A lone leucine sits in one of the strands of this binding site, among small polar and aliphatic side chains and a few aspartates. The target is a bacterial spore germination immunoglobulin-like domain-containing protein from an unclassified Agreia, possibly just one domain of it, and the binder is a helical miniprotein of 94 residues. Every structure and outcome here is computed from models of the interface, and none is measured.

Target sequence: MRPTVQPTNDPEPVPSGVEPVLVIAAADEGGKTASASGYIAGVVEDGGACHFVFEANGKQISADSVGIPDVRTTSCGLVQVPIDGLGSGSWKITLEYTALDANLYTSLSETVKVP

Starting binder sequence: MDAEMKIIVDLVLHSLKRFLGEDAAEEVREKADEIGDVEDFFEYVIEFLREEDDDALEEFMRHLRRHYAATPSNADDFKEILGAFMEQIDRVLQ

Backbone model:
């Protein structure tokens, strides 16, 4: 099957695929907690796996949430992770989504300065 | 503004952009820079939504409930602040 989506006259994005999007990526001023939030464009479903990855200094910590339908997207909510003792500097945050069909999708990464 | 308040403000602004478009979110963002208290900001957002559309506040509340449900319990401080906002909206909707 060609990658055909239902055509509309609407300027709504035609999904060329499922696209996770980070909307919040931040660290607190004390450098103890990092937060991330995101949604998944191109799919509306309940029960997919949201996996937030926080990476710096050769170290990685992650947090999970469960996707919930929200209007025309799937919300991953907001997660927070302890980063105390994992190092200051530039942290890279990425949202990975495992859809109900078991396919894995990955967001663009965001860089956050951790004091 | 503390880090938890900044996160909540950013979430609200991003949600407004998705529901009402970039122009509305920009207008609220400019006002958020003037408002130093999170409770005053929530009050402003509620009034803004009520003036936009009779259904806008209800739709925004449904979005916040889904976001709250998607947020795991280990984000306690965030959920507490978001929950207070949702209670404020609920009082207006009664």
């Amino acid at each position: 099957m060609r990658p055909t989506v239902q055509p509309t006259n609407d300027p709504e994005p035609v999904p060329s695929g499922v696209e996770p999007v980070l909307v919040i990526a931040a660290a607190d001023e004390g450098g103890k907690t990092a937060s991330a939030s995101g949604y998944i464009a191109g799919v509306v479903e309940d029960g997919g796996a949201c996996h937030f990855v926080f990476e710096a200094n050769g170290k990685q910590i992650s947090a999970d949430s469960v996707g919930i339908p929200d209007v025309r997207t799937t919300s991953c909510g907001l997660v927070q992770v302890p980063i105390d003792g994992l190092g200051s500097g530039s942290w890279k945050i990425t949202l990975e989504y495992t859809a109900l069909d078991a396919n894995l999708y990955t967001s663009l990464s965001e860089t956050v300065k951790v004091p | 503004m503390d880090a938890e308040m900044k996160i909540i403000v950013d979430l609200v602004l991003h949600s407004l952009k998705r529901f009402l478009g970039e122009d509305a979110a920009e207008e609220v963002r400019e006002k958020a820079d003037e408002i130093g208290d999170v409770e005053d900001f929530f009050e402003y957002v509620i009034e803004f939504l009520r003036e936009e559309d009779d259904d806008a506040l209800e739709e925004f509340m449904r979005h916040l409930r889904r976001h709250y449900a998607a947020t795991p319990s280990n984000a306690d401080d965030f959920k507490e602040i978001l929950g207070a906002f949702m209670e404020q909206i609920d009082r207006v909707l009664q």

That leucine is the target's Leu78. At the start, the binder's first helix lies along target Val23 and Ile24, its fourth helix runs past Ile68 and Asp70, and the following loop and fifth helix meet Leu78, Val79 and Gln80. Each variant is made from the current lead, initially this design, and compared with it.

The first swap is Leu11 to Ile, in the binder's first helix, where the leucine rests against target Ile24. Predicted affinity falls, and the variant is dropped. The model cannot place this binder reliably, so there are no new contacts to read. Isoleucine branches closer to the backbone, which may suit both the helix and the fit less well.

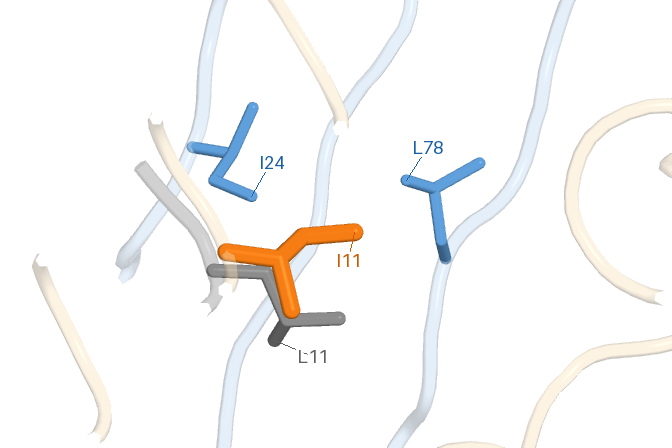
Leu11 to Ile near target Ile24 and Leu78, with the old side chain in gray, the new one in orange and target residues in blue. Only one of the repeated predictions is pictured each time, with dashes for its possible hydrogen bonds; only those that persist from model to model count as bonds in the text.

Ala69 to Lys changes a fourth-helix residue that only grazes target Ile68. Predicted affinity holds steady, and the alanine stays. The lysine does lie against Ile68, but the added contact may merely offset the cost of restraining a flexible chain.

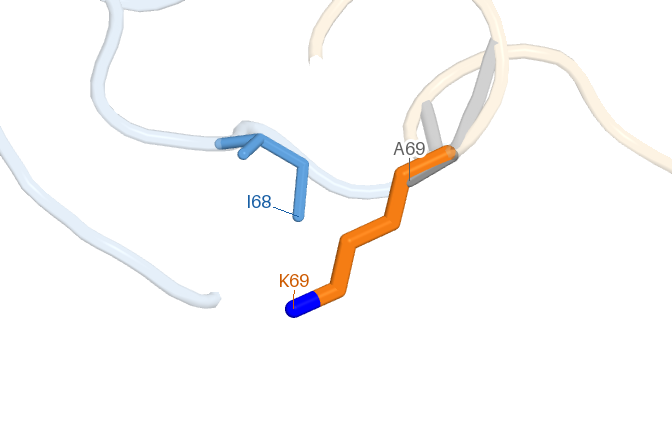
Ala69 to Lys beside target Ile68.

The next variant combines Ala3 to Ser with His67 to Gln. The binder's Ala3 touches target Asp28, and its His67 sits over target Gly77. The pair is predicted to boost binding greatly and becomes the current lead. Ser3 still touches Asp28, while Gln67 makes a hydrogen bond to target Ser75. Elsewhere, binder Asp10 leaves Ile24 and binder Arg18 loses its salt bridge to Asp70. An amide reaching a strand hydroxyl is an attractive explanation, but neither swap is tested alone.

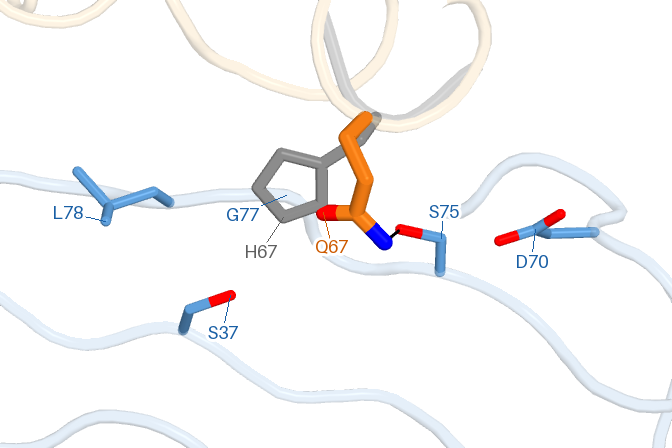
His67 to Gln among target Ser37, Asp70, Ser75, Gly77 and Leu78.

Met5 to Arg comes together with His63 to Phe. Met5 has no lasting contact with the target, whereas His63, in the fourth helix, hydrogen bonds to target Asp70. This combination is computed to be strongly unfavorable and is discarded. No trustworthy arrangement of the complex emerges. Phenylalanine cannot replace the histidine's bond to a carboxylate, though the new arginine could also be responsible.

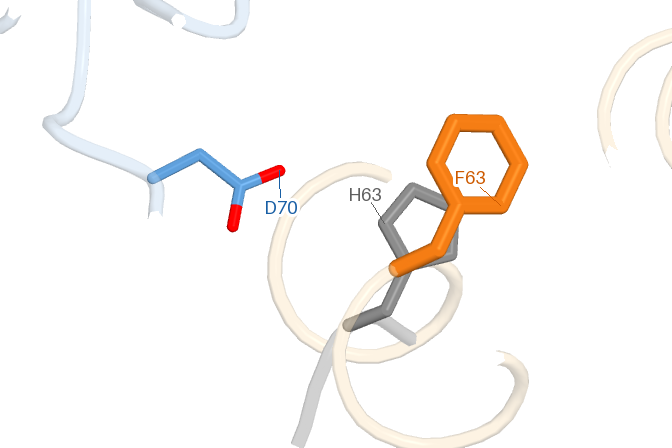
His63 to Phe next to target Asp70.

Thr71 to Met alters the loop after the fourth helix, where the threonine both leans on target Leu78 and hydrogen bonds to its backbone. Predicted affinity falls sharply, so the threonine is retained. Methionine still touches Leu78, but the hydrogen bond is gone. Binder Arg18 and Asn74 find new backbone partners, while Ser3 leaves target Asp28, Ala70 leaves target Ile68, and Glu4 loses its bond to target Gln80. The threonine's hydroxyl probably fixes the loop against the strand in a way that a hydrophobic chain cannot.

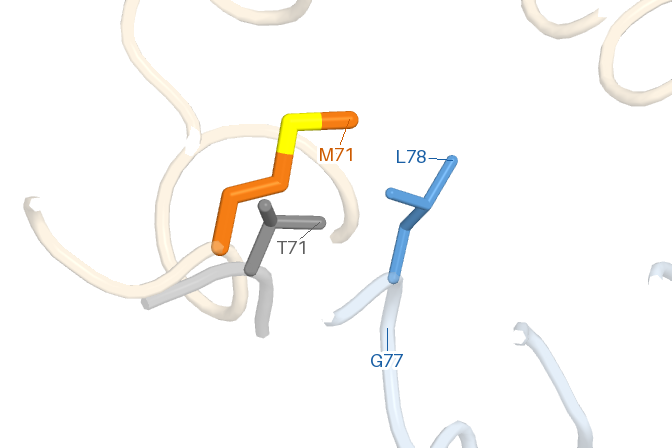
Thr71 to Met beside target Gly77 and Leu78.

In the same binder loop, Asn74 to Lys replaces a residue that just brushes target Gln80. The swap is predicted to diminish binding and is left behind. Lysine finds no stable partner on the target. So faint a lost contact explains little, and the asparagine may matter more for the loop's shape.

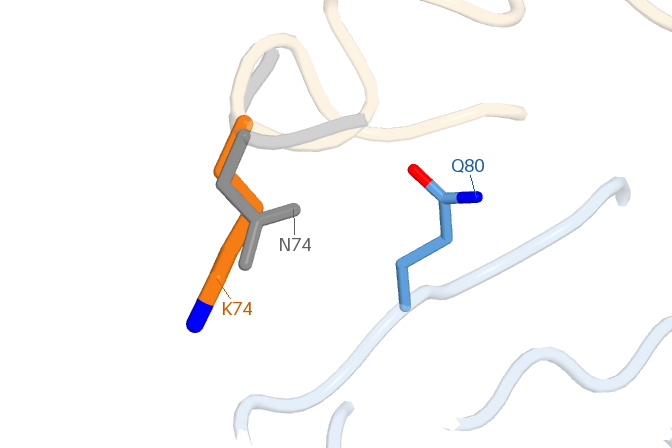
Asn74 to Lys near target Gln80, with the old binder overlaid on the new pose.

Ser3 to Leu revisits the start of the first helix, where the serine touches target Asp28. It is computed to be unfavorable, and Ser3 remains. Leucine reaches both Ala27 and Asp28 of the target, but binder Arg18 comes away from target Tyr39. A bulky hydrophobic group may be a poor neighbor for this acidic loop and may nudge the helix out of position.

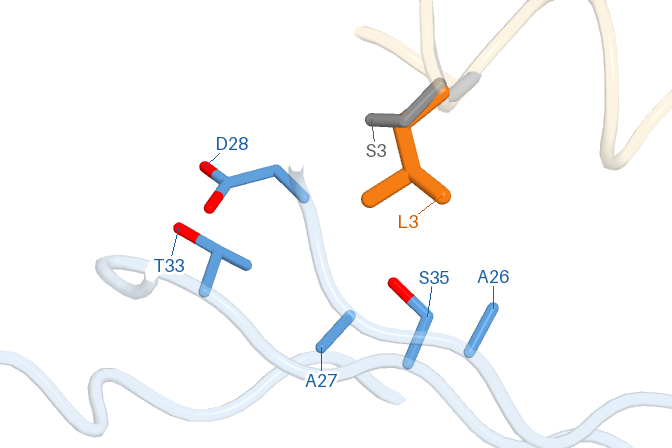
Ser3 to Leu near target Ala26, Ala27, Asp28, Thr33 and Ser35, with the old binder superposed on the new pose.

Ile7 to Tyr and Phe19 to Glu change both ends of the first helix. Ile7 lightly touches target Ile24, Ser35, Leu78 and Gln80, and Phe19 rests on target Val71. Predicted affinity falls steeply, and neither swap is kept. The modelled placement is too uncertain to interpret. Tyrosine could crowd the sheet, and glutamate puts a charge against a valine, close to target Asp70; either might account for the loss.

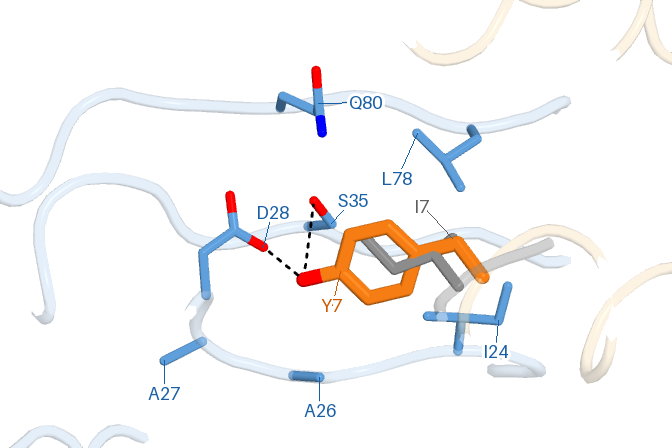
Ile7 to Tyr among target Ile24, Ala26, Ala27, Asp28, Ser35, Leu78 and Gln80.

Another variant pairs Arg66 to Met with Phe78 to Trp. The binder's Arg66 lies against target Asp70 and forms a salt bridge with it, while its Phe78, in the fifth helix, contacts target Leu78. Together they are computed to be about neutral, and the current lead stands. Met66 touches Ile68 and Asp70, and Trp78 spreads across Ser35, Leu78 and Gln80, hydrogen bonding to the serine. Binder Ile7 and Ala70 pick up contacts, but Glu4, Arg18 and Thr71 give some up. The gains and losses may simply cancel.

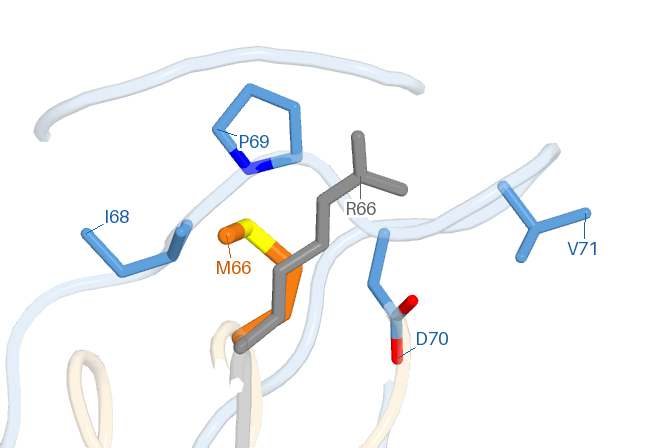
Arg66 to Met alongside target Ile68, Pro69, Asp70 and Val71.

Ile7 to Asn puts an amide where the binder's isoleucine skims target Ile24, Ser35, Leu78 and Gln80. Predicted affinity is essentially unchanged, so Ile7 stays. The asparagine hydrogen bonds to Ser35 and touches Leu78, and binder Gln67 gains a bond to Asp70. This partly polar patch seems to accept a compact side chain of either character.

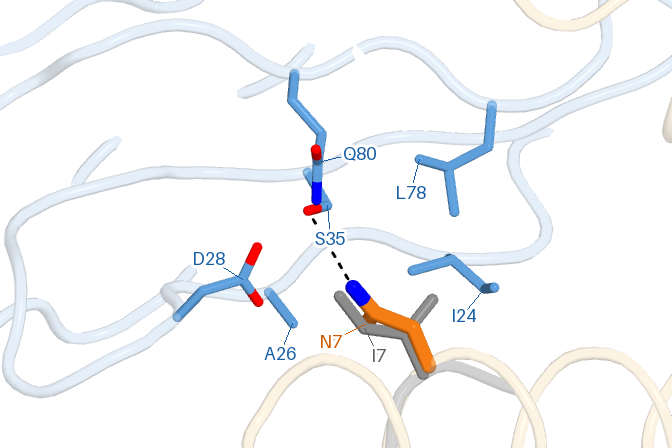
Ile7 to Asn among target Ile24, Ala26, Asp28, Ser35, Leu78 and Gln80.

Ile46 to Met, at a third-helix position with no persistent target contact, is combined with Phe78 to Tyr, at the binder ring that meets target Leu78. The pair is predicted to diminish binding and is set aside. Tyr78 keeps the Leu78 contact and Met46 makes none, so the contacts do not explain the result. An unpaired hydroxyl or a disturbed binder core are both possibilities.

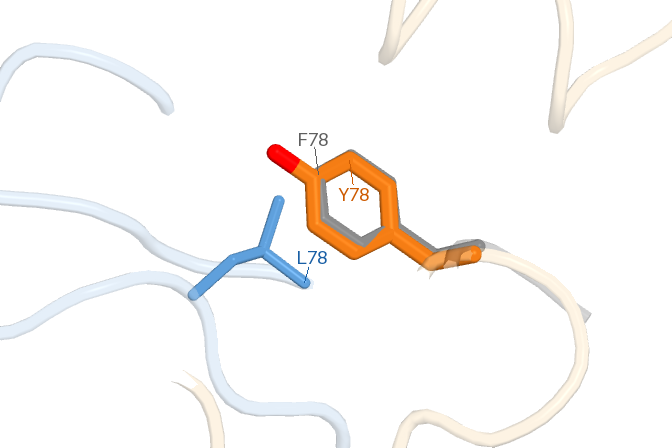
Binder Phe78 to Tyr against target Leu78.

Arg66 to Ala trims away the binder side chain that lies along target Asp70 and pairs with its charge. Predicted affinity rises, and this becomes the current lead. Ala66 still touches Asp70, while binder Ala69 now settles on target Ile68 and binder Ala70 on target Ser75. A small residue probably lets the fourth helix sit more snugly. The salt bridge appears dispensable, consistent with the earlier methionine variant losing it at no net cost.

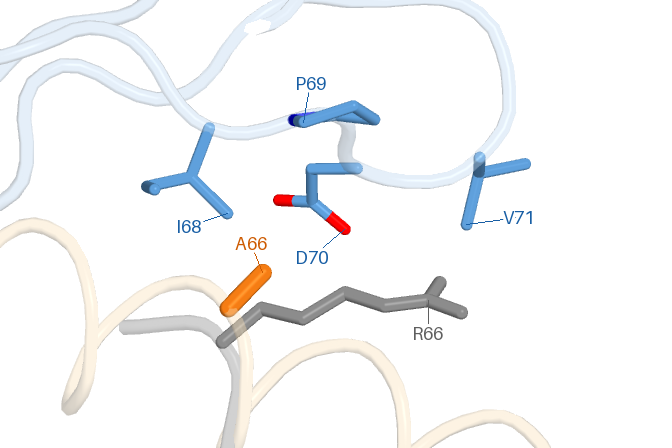
Arg66 to Ala alongside target Ile68, Pro69, Asp70 and Val71.

Ile7 to Gln returns to the binder's loose contact with target Ile24, Ser35, Leu78 and Gln80. The swap is computed to be unfavorable and is not carried forward. Glutamine hydrogen bonds to Asp28 and Ser35 and touches Leu78, and binder Ser3 reaches target Glu29, but binder Glu4 loses its bond to Gln80. Since the shorter asparagine is tolerated, length seems a likelier problem than polarity.

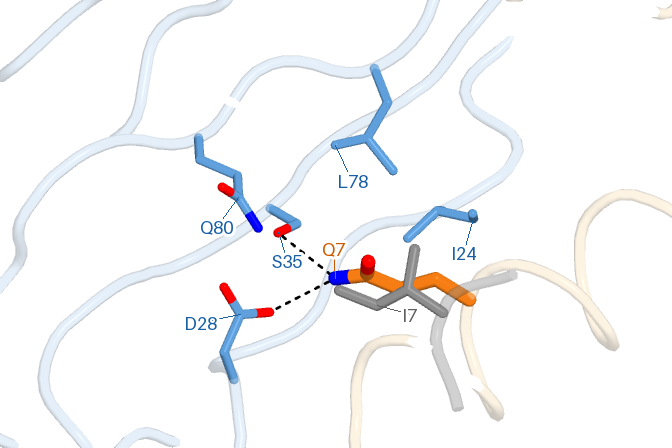
Ile7 to Gln among target Ile24, Asp28, Ser35, Leu78 and Gln80.

Met1 to Ser changes the binder's N-terminal residue, which has no regular contact with the target. It is predicted to boost binding, and the variant takes over as the current lead. Ser1 does not engage the target either, but binder Leu11 gains contact with target Leu78 and binder Phe78 with target Ser35, while Pro72 leaves target Ser65 and Ala75 leaves target Gln80. The effect looks indirect, perhaps because serine caps the first helix well and subtly changes its seating.

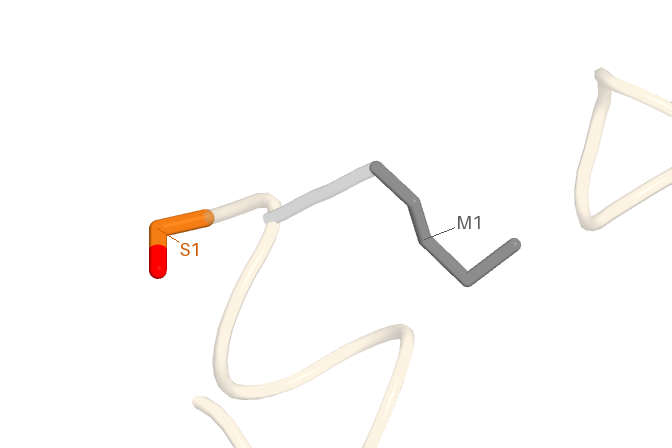
Met1 to Ser, with the old binder overlaid on the new pose and no target residue near enough to draw.

Asp2 to Glu lengthens the neighboring binder residue, also clear of the target. Predicted affinity hardly moves, and Asp2 is kept. The glutamate finds no partner either, as might be expected when the same charge stays outside the interface.

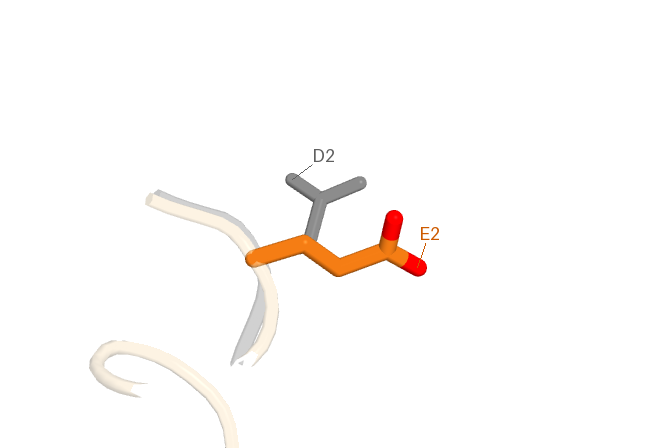
Asp2 to Glu, with no target residue close enough to show.

Asp2 to Glu is then combined with Lys6 to Arg, another first-helix position without a sustained target contact. The result is computed to be neutral, leaving the current lead in place. Neither new side chain holds on to the target, and preserving both charges probably leaves little to change.

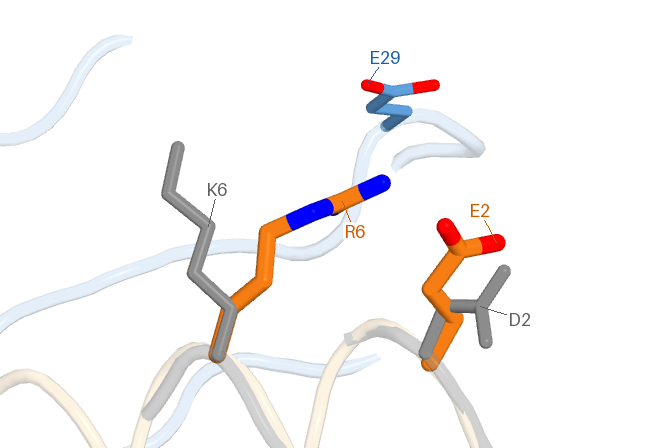
Lys6 to Arg and Asp2 to Glu, with target Glu29 nearby.

The best design overall carries Met1 to Ser, Ala3 to Ser, Arg66 to Ala and His67 to Gln. Its predicted binding is far better than the starting design's, and its interface is modelled with confidence.

Final binder sequence: SDSEMKIIVDLVLHSLKRFLGEDAAEEVREKADEIGDVEDFFEYVIEFLREEDDDALEEFMRHLRAQYAATPSNADDFKEILGAFMEQIDRVLQ

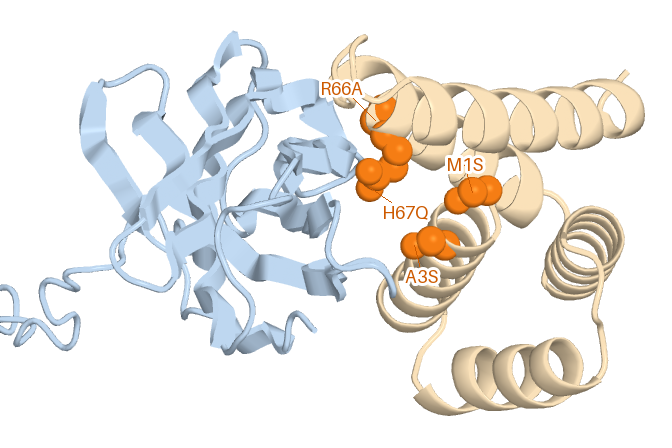
The whole final complex, with the target in pale blue, the binder in pale orange and side chains that differ from the start as orange spheres.

For this target, the predictions favor surrounding Leu78 with the binder's Ile8, Leu11 and Phe78, with Thr71 bonding to its backbone. Along the fourth helix they favor alanines at 66, 69 and 70, close against target Ile68, Asp70 and Ser75, flanked by hydrogen-bonding side chains: His63 for Asp70 and Gln67 for Ser75. In the first helix, the favored design has Glu4 bonding to target Gln80, His14 to the Val23 backbone and Arg18 to Thr73, with Phe19 covering Val71. The evidence for His63, Gln67 and Phe19 comes only from paired swaps.

The predictions also favor serine at position 1 and compact residues at 3 and 7. They argue against isoleucine at 11, methionine at 71, lysine at 74, and lengthening a side chain just to add contacts. On this surface, a close fit and well-placed hydrogen bonds appear to count for more than bulk or salt bridges.